The target was the HD-GYP domain of VC_1348, a probable cyclic di-GMP phosphodiesterase from Vibrio cholerae serotype O1. The site was a largely hydrophobic surface formed by several helices and adjoining loops, and a helical minibinder of 74 residues lay against it mainly through helices 1 and 3.

Target sequence: LDRMQDAVVFALASLAETRDPETGNHLLRTQHYVKVLAQRLATTDKYRDVLSPTVIDTYFKAAPLHDIGKVGIPDNILLKPGKLTPDEFTTMRNHALLGKLALEKAEKLSGACTALINVAKEIAMGHHEKWDGSGYPLGLKGDDIPLSARLMALADVYDALICRRVYKEPMSHEEAKAIILQGRGSHFDPMVIDAFLIEEQNFIDIAQKFAD

Starting binder sequence: MSWEELQEFFENSVAVMVAAFVRGGFEEELDEYERRMEEYIRTEPEYAPQVARFLREFRRMRRRHRRRLRRLAQ

Modelled complex:
């Protein structure tokens, strides 16, 4: 049952994964990064009572849906080689809100309010927010950003740095780590950074196990 | 049609598919969305490549969903 639900979530995520050579195992890696971070945070006083095994499992299952809103972005922006203009970037940013809205419509149609959909909405809307409030779409700051989205933010950036992209050679773990650490307290929640540092070998292992 | 109309159509299509996965049902609605995608491919040449790619993935997901339902029934 749970294994079949995971397959369904991956199938839904594939609607948004239109194309990009790095999309093969991206979803698989990032959901495992999120799980590893959540498991470490569950050992802290702040999150021990929040991050039950059931909640962590929900984060794991919802993470692949983080970019579902990209179905609403025109191909000439979504698939553009090279840098986006400021107007194109404004359009691209909409995938966060569009993802939440699509999931809200699904919630209304189904008549069901599930933990999975709620976490998926949090991640879709929040995974581009930054700890210091400089992100989008709402400019949420600090603990106002859902924890699931704070974990996804680090997982997504790490995967983007270590994977080959059309215009970018992949970085080593140590190079990606250095960039991520520069974002401590600005881009990323300091506690999420601390969890990453403790769990960095698991990130290396996941990247190798699910290599493209 | 405008891009904004197509955008809403894609989002509604995703929403119905998610609802079908969560609750079950919606086969008639999903059939209608596929028919509309087929029509748009013929009538909207500007958007036809994007709609065709979306329809291909939409059908793939429906096949996986039906396979899931068969396994649960066994």
């Amino acid at each position: 049952l749970d294994r079949m639900q995971d397959a369904v979530v991956f199938a839904l995520a594939s609607l948004a994964e239109t194309r990009d050579p790095e999309t093969g195992n991206h979803l698989l890696r990032t959901q495992h990064y999120v799980k590893v971070l959540a498991q470490r945070l569950a050992t802290t006083d702040k999150y021990r009572d929040v991050l039950s095994p059931t909640v962590i499992d929900t984060y794991f299952k919802a993470a692949p849906l983080h970019d579902i809103g990209k179905v609403g972005i025109p191909d000439n922006i979504l698939l553009k080689p090279g840098k986006l203009t400021p107007d194109e970037f404004t359009t691209m940013r909409n995938h966060a809100l569009l993802g939440k809205l699509a999931l809200e419509k699904a919630e209304k149609l189904s008549g069901a309010c599930t933990a999975l959909i709620n976490v998926a909405k949090e991640i879709a809307m929040g995974h581009h927010e930054k700890w210091d409030g400089s992100g989008y779409p709402l400019g949420l700051k600090g603990d106002d950003i859902p924890l699931s989205a704070r974990l996804m933010a680090l997982a997504d950036v790490y995967d983007a740095l270590i994977c080959r992209r059309v215009y970018k050679e992949p970085m080593s773990h140590e190079e990606a780590k250095a960039i991520i650490l520069q974002g401590r307290g600005s881009h990323f929640d300091p506690m999420v950074i601390d969890a990453f540092l403790i769990e960095e070998q698991n990130f290396i292992d996941i990247a190798q196990k699910f290599a493209d | 049609m405008s891009w904004e109309e197509l955008q809403e159509f894609f989002e509604n299509s995703v929403a119905v598919m998610v609802a079908a996965f969560v609750r079950g049902g919606f086969e008639e609605e999903l059939d209608e969305y596929e028919r509309r995608m087929e029509e748009y491919i013929r009538t909207e040449p500007e958007y036809a490549p994007q709609v065709a790619r979306f329809l291909r993935e939409f059908r793939r997901m429906r096949r996986r969903h039906r396979r899931r339902l068969r396994r649960l029934a066994q």

Each mutant was made from the running best, initially the starting design, and compared with it. All structures and binding effects described here were estimated by computation and would have to be confirmed by experiment.

R68M, in binder helix 3, was predicted to be beneficial. Arginine had touched only target Val8, whereas methionine also lay against Met4 and Gln5, and binder Phe21 gained contact with target Gln5 and Val9. An uncharged side chain probably suited this mostly nonpolar stretch of helix better. The mutant became the running best.

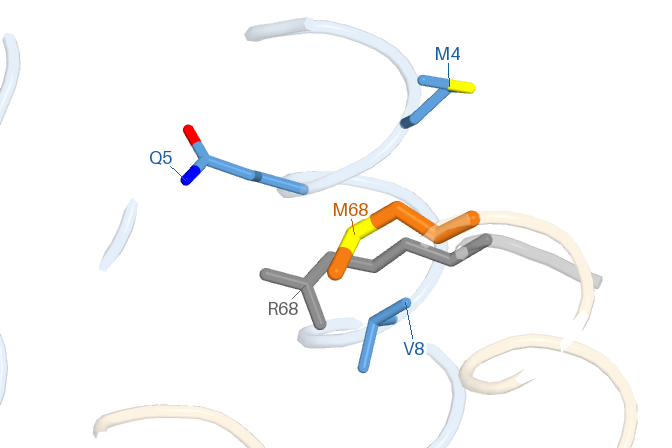
R68M is shown with the old side chain in gray, the new one in orange, and target Met4, Gln5 and Val8 in blue. In every panel, a dashed line is a polar contact in that particular model; a bond that most other predictions lack is treated as absent in the text.

W3M+N12Q was predicted to destabilize the complex greatly. Binder Trp3 had covered target Gly72, Ile73 and Pro74; methionine kept only Pro74 of these, while reaching Thr91. Binder Gln12 touched target Lys105 without the hydrogen bond that Asn12 had made, and binder Glu11 lost its salt bridge to that lysine. Either mutation could have been responsible, and neither was kept.

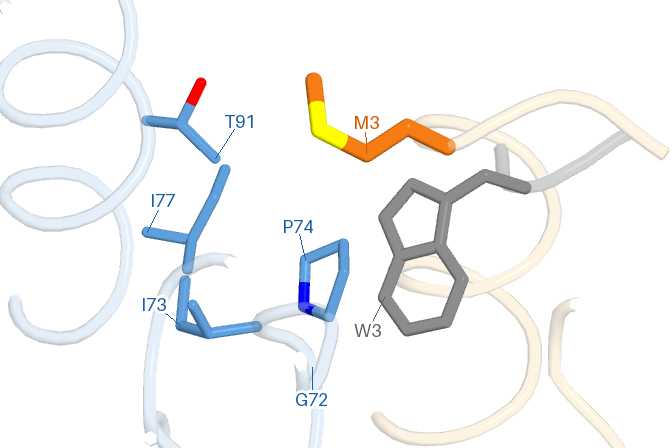
W3M is shown with target Gly72, Ile73, Pro74, Ile77 and Thr91.

The pair W3E+F10L was computed to be highly unfavorable. It put a charge where the indole had met target Gly72 to Pro74, and shrank binder Phe10, which had only grazed target Val71. The mutant could not be placed reliably on the target, so there were no new contacts to interpret.

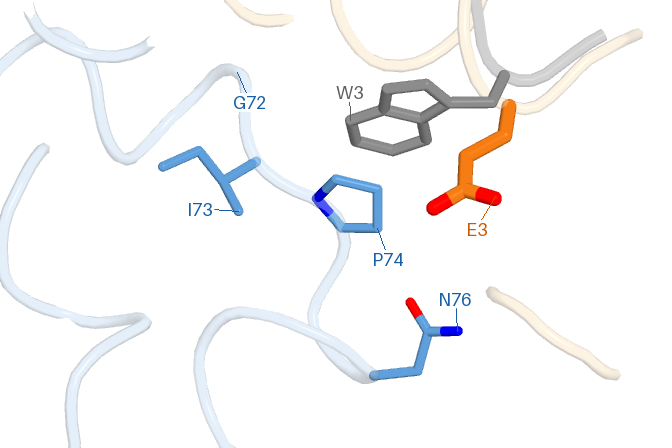
W3E appears beside target Gly72, Ile73, Pro74 and Asn76.

With W3S alone, the binder was predicted to bind far worse. Serine retained target Pro74 but lost Gly72 and Ile73, and new contacts in that region from binder Leu6 and Phe10 did not compensate. This mutant isolated position 3 and suggested that the broad tryptophan ring supplied packing that a small polar group could not. Trp3 stayed.

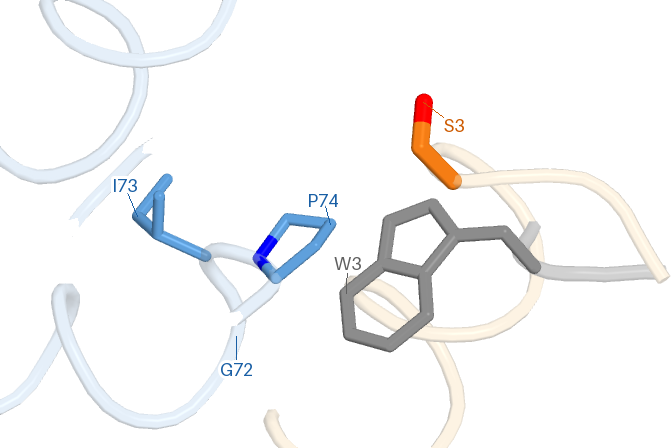
W3S is drawn against target Gly72, Ile73 and Pro74.

Q50R, in helix 3, was predicted to be strongly deleterious. Binder Gln50 had rested on target Pro74 and Asp75, hydrogen bonding to the backbone of Ile73 and Asp75 and to the Asp75 side chain. With arginine, no dependable binding mode emerged. A positive charge might seem suited to the nearby aspartate, but arginine probably could not reproduce the geometry of the amide's bonds.

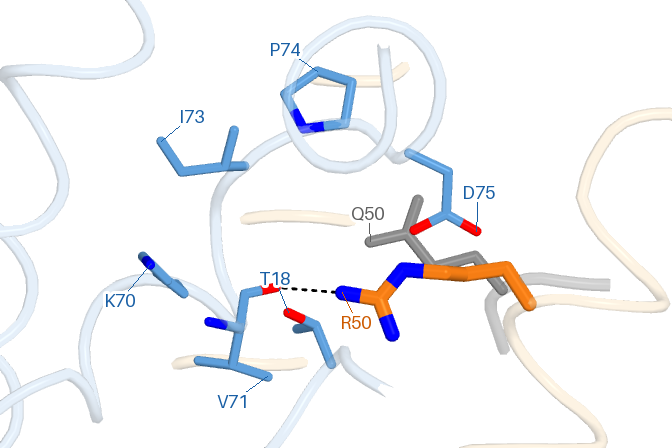
Q50R is shown among target Thr18, Lys70, Val71, Ile73, Pro74 and Asp75.

In helix 1, N12D was predicted to be neutral. The hydrogen bond to target Lys105 became a salt bridge, but neighboring binder Glu11 lost its own bridge to that residue. The lysine apparently exchanged one acidic partner for another with little net gain, and Asn12 was retained.

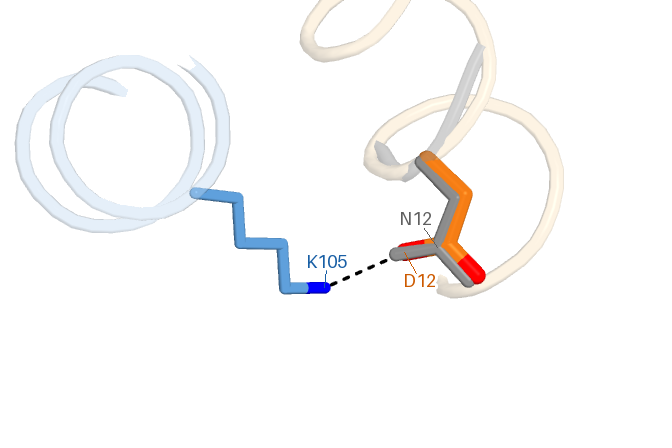
N12D is shown next to target Lys105.

The Q50N mutant was predicted to bind much worse. Asparagine preserved the amide on a side chain one methylene shorter, yet the binder's position on the target became uncertain. Together with Q50R, this implied that bonding to target Ile73 and Asp75 depended on both the chemistry and the reach of glutamine.

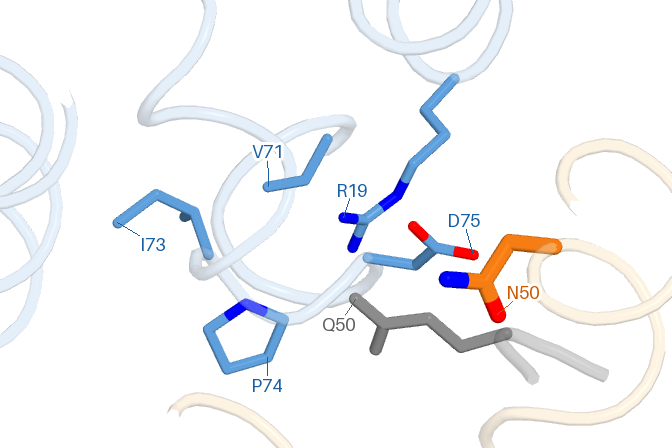
Q50N appears with target Arg19, Val71, Ile73, Pro74 and Asp75.

M68F was computed to be neither favorable nor unfavorable. Phenylalanine covered target Met4, Gln5 and Val8 just as methionine had, suggesting that this patch accepted either a flexible or an aromatic hydrophobic group. The running best still carried only R68M.

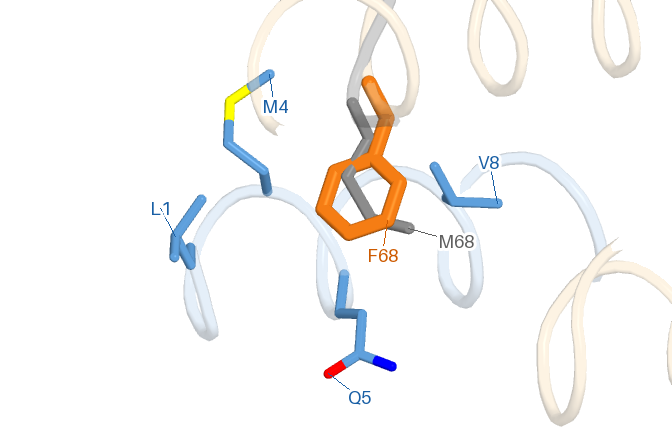
M68F is drawn with target Leu1, Met4, Gln5 and Val8.

E57W+F58I was predicted to destabilize the complex. Binder Trp57 stayed against target Leu15 but lacked the glutamate's hydrogen bond to Ser14, while binder Ile58 gave up the phenylalanine's marginal contact with Leu15. The salt bridge from binder Glu11 to target Lys105 also disappeared. The effects of the two mutations could not be separated, and both were dropped.

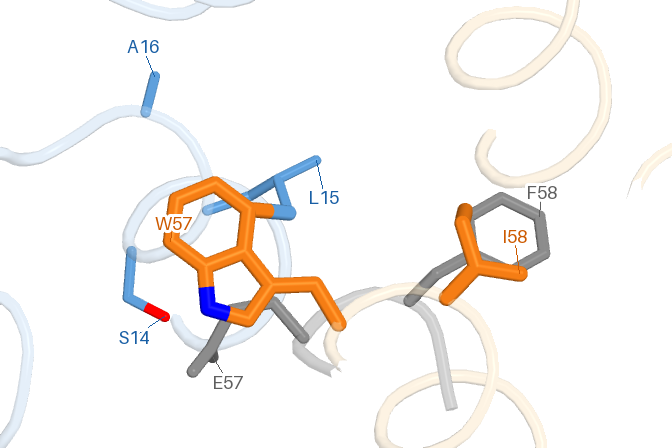
E57W+F58I is shown alongside target Ser14, Leu15 and Ala16.

M61F+M68Y was predicted to stabilize the complex greatly. At binder position 61, phenylalanine kept target Leu12 and traded Ala11 for Val8. At position 68, tyrosine kept target Met4, Gln5 and Val8 and extended to Leu1. Helix 1 also packed more widely, with binder Val14, Met17 and Val18 reaching target Ala102, Leu15 and Ile117, respectively. The two rings plausibly covered the target's nonpolar N-terminal segment more fully, although neither mutation was tested alone. Both entered the running best.

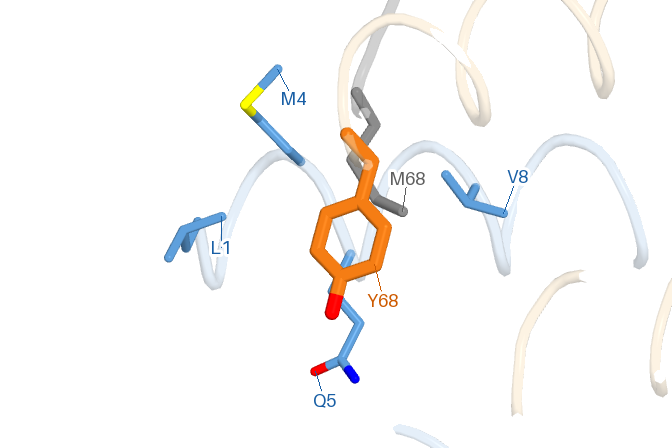
M68Y is shown with target Leu1, Met4, Gln5 and Val8.

The F21L mutant was predicted to bind about equally well. Binder Phe21 had spanned target Gln5, Val8 and Val9, whereas leucine reached only Val8. The ring's additional contacts therefore seemed to contribute little, but leucine offered no advantage and was not adopted.

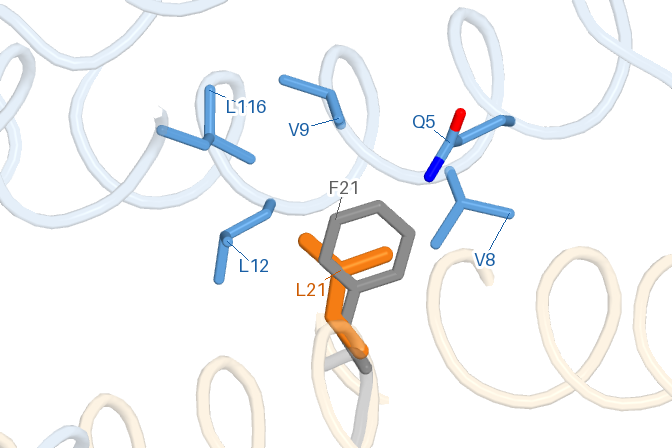
F21L appears among target Gln5, Val8, Val9, Leu12 and Leu116.

F54L+Y68T was computed to be unfavorable. Binder Leu54 held on to target Leu15 but lost Val71, and binder Thr68 merely brushed the target patch of Leu1, Met4, Gln5 and Val8 that tyrosine had covered. Both mutations removed an aromatic ring, so reduced packing at either site could have explained the result. Neither was carried forward.

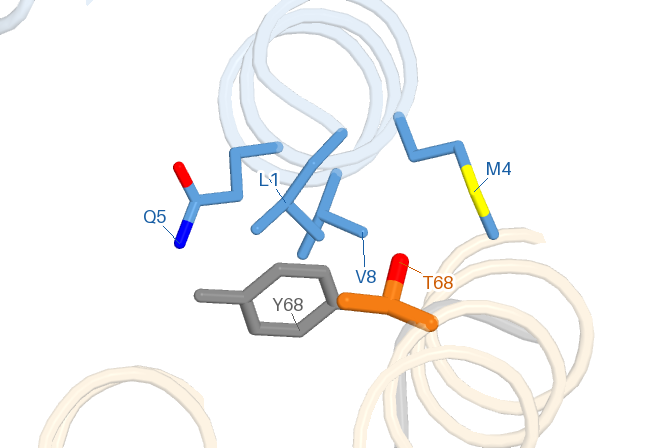
Y68T is drawn beside target Leu1, Met4, Gln5 and Val8.

Together, V14A+R64L were predicted to be mildly deleterious. Binder Val14 had sat against target Ile68, Val71 and Ala102, while alanine made only glancing contacts. Binder Leu64 still touched target Ala7 but lost the arginine's hydrogen bond to that residue's backbone, as well as its contact with Val8. The small penalty may have come from either position, and the running best was unchanged.

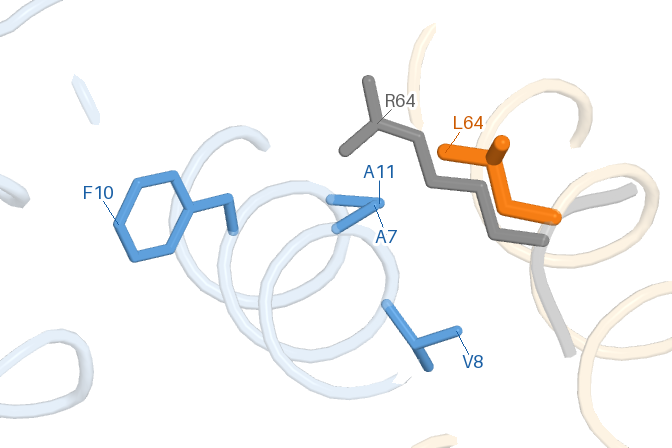
R64L is shown with target Ala7, Val8, Phe10 and Ala11.

R23A, near the end of helix 1, was computed to be very unfavorable. Binder Arg23 had simply leaned on target Ser110, yet the alanine mutant yielded no trustworthy arrangement of the complex. That modest contact did not explain so large an effect. Arg23 was kept.

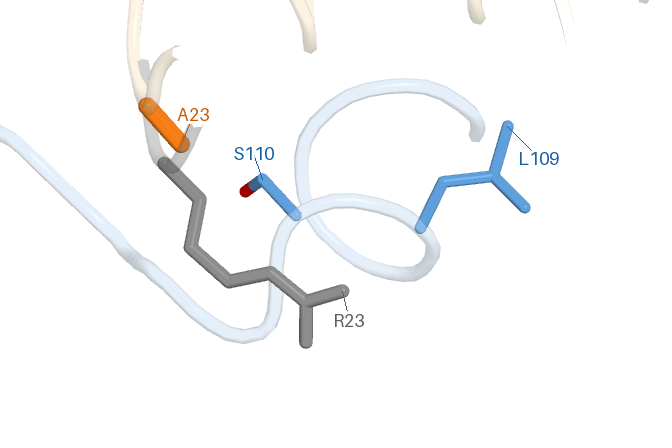
R23A appears next to target Leu109 and Ser110.

H65L, in helix 3, was predicted to be slightly beneficial. Leucine made less contact with target Val8 than histidine had, but binder Phe21 gained target Leu116 and binder Phe61 gained target Ala11. The benefit may thus have been indirect, arising as nearby rings settled against the target. The mutation joined the running best.

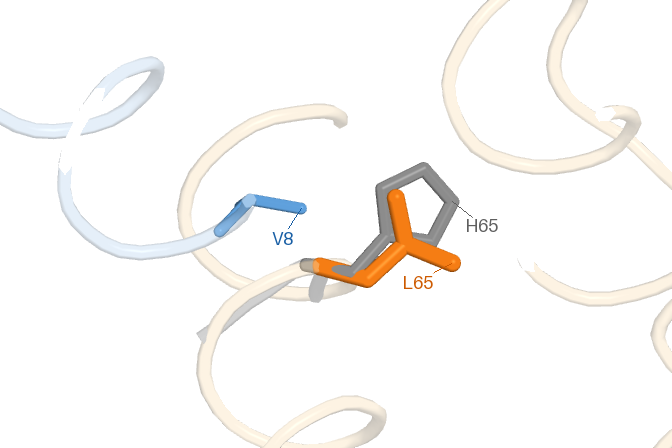
H65L is drawn with target Val8.

Q50Y+E57T was predicted to destabilize the complex severely. It replaced both the glutamine bonded to target Ile73 and Asp75 and the glutamate lying on target Ser14 and Leu15, and no reliable placement was found. The other Gln50 mutants made that position the likelier cause, although a contribution from E57T could not be excluded. The pair was discarded.

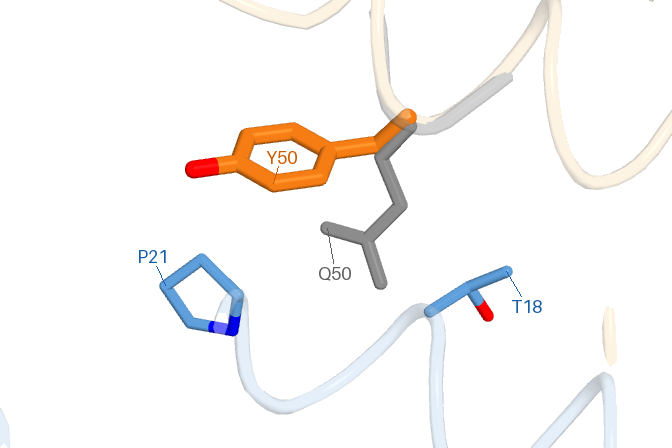
Q50Y is shown near target Thr18 and Pro21, with the old binder superimposed on the new pose.

The best design overall differed from the start by M61F+H65L+R68Y. It was predicted to bind far better than the starting design, and its interface was modelled with confidence.

Final binder sequence: MSWEELQEFFENSVAVMVAAFVRGGFEEELDEYERRMEEYIRTEPEYAPQVARFLREFRRFRRRLRRYLRRLAQ

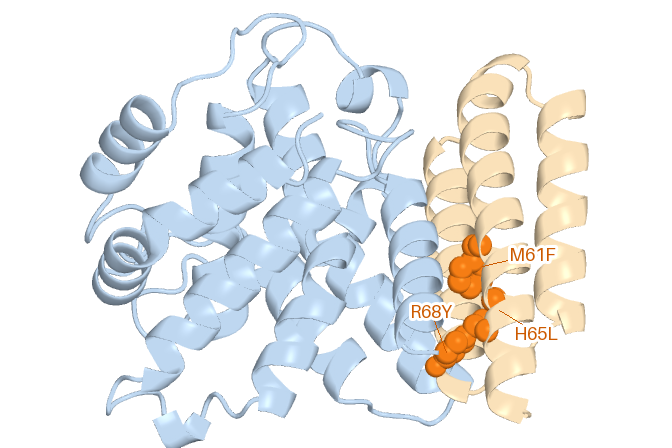
The whole final complex is shown with the target in pale blue, the binder in pale orange, and side chains that differ from the start as orange spheres.

Taken together, the predictions favored a binder that engaged target Gly72 to Asp75 with a broad ring at position 3 and a full-length glutamine amide at position 50. Every mutant lacking Trp3 or Gln50 was predicted to bind far worse, as was the one lacking Arg23. Along the target's N-terminal segment, they favored large uncharged side chains, best of all binder Phe61 and Tyr68 together, with a small further gain from Leu65. Across the middle of the site, binder Val14, Met17, Val18 and Phe54 supplied nonpolar packing, while Glu11 and Asn12 gave target Lys105 polar partners.

The predictions tolerated aspartate at binder position 12 and leucine at 21. They disfavored the paired substitutions tried at 54 and 68, at 57 and 58 and, mildly, at 14 and 64, each of which gave up packing or a hydrogen bond. Above all, they argued for keeping Trp3, Arg23 and Gln50 while extending hydrophobic coverage along helix 3.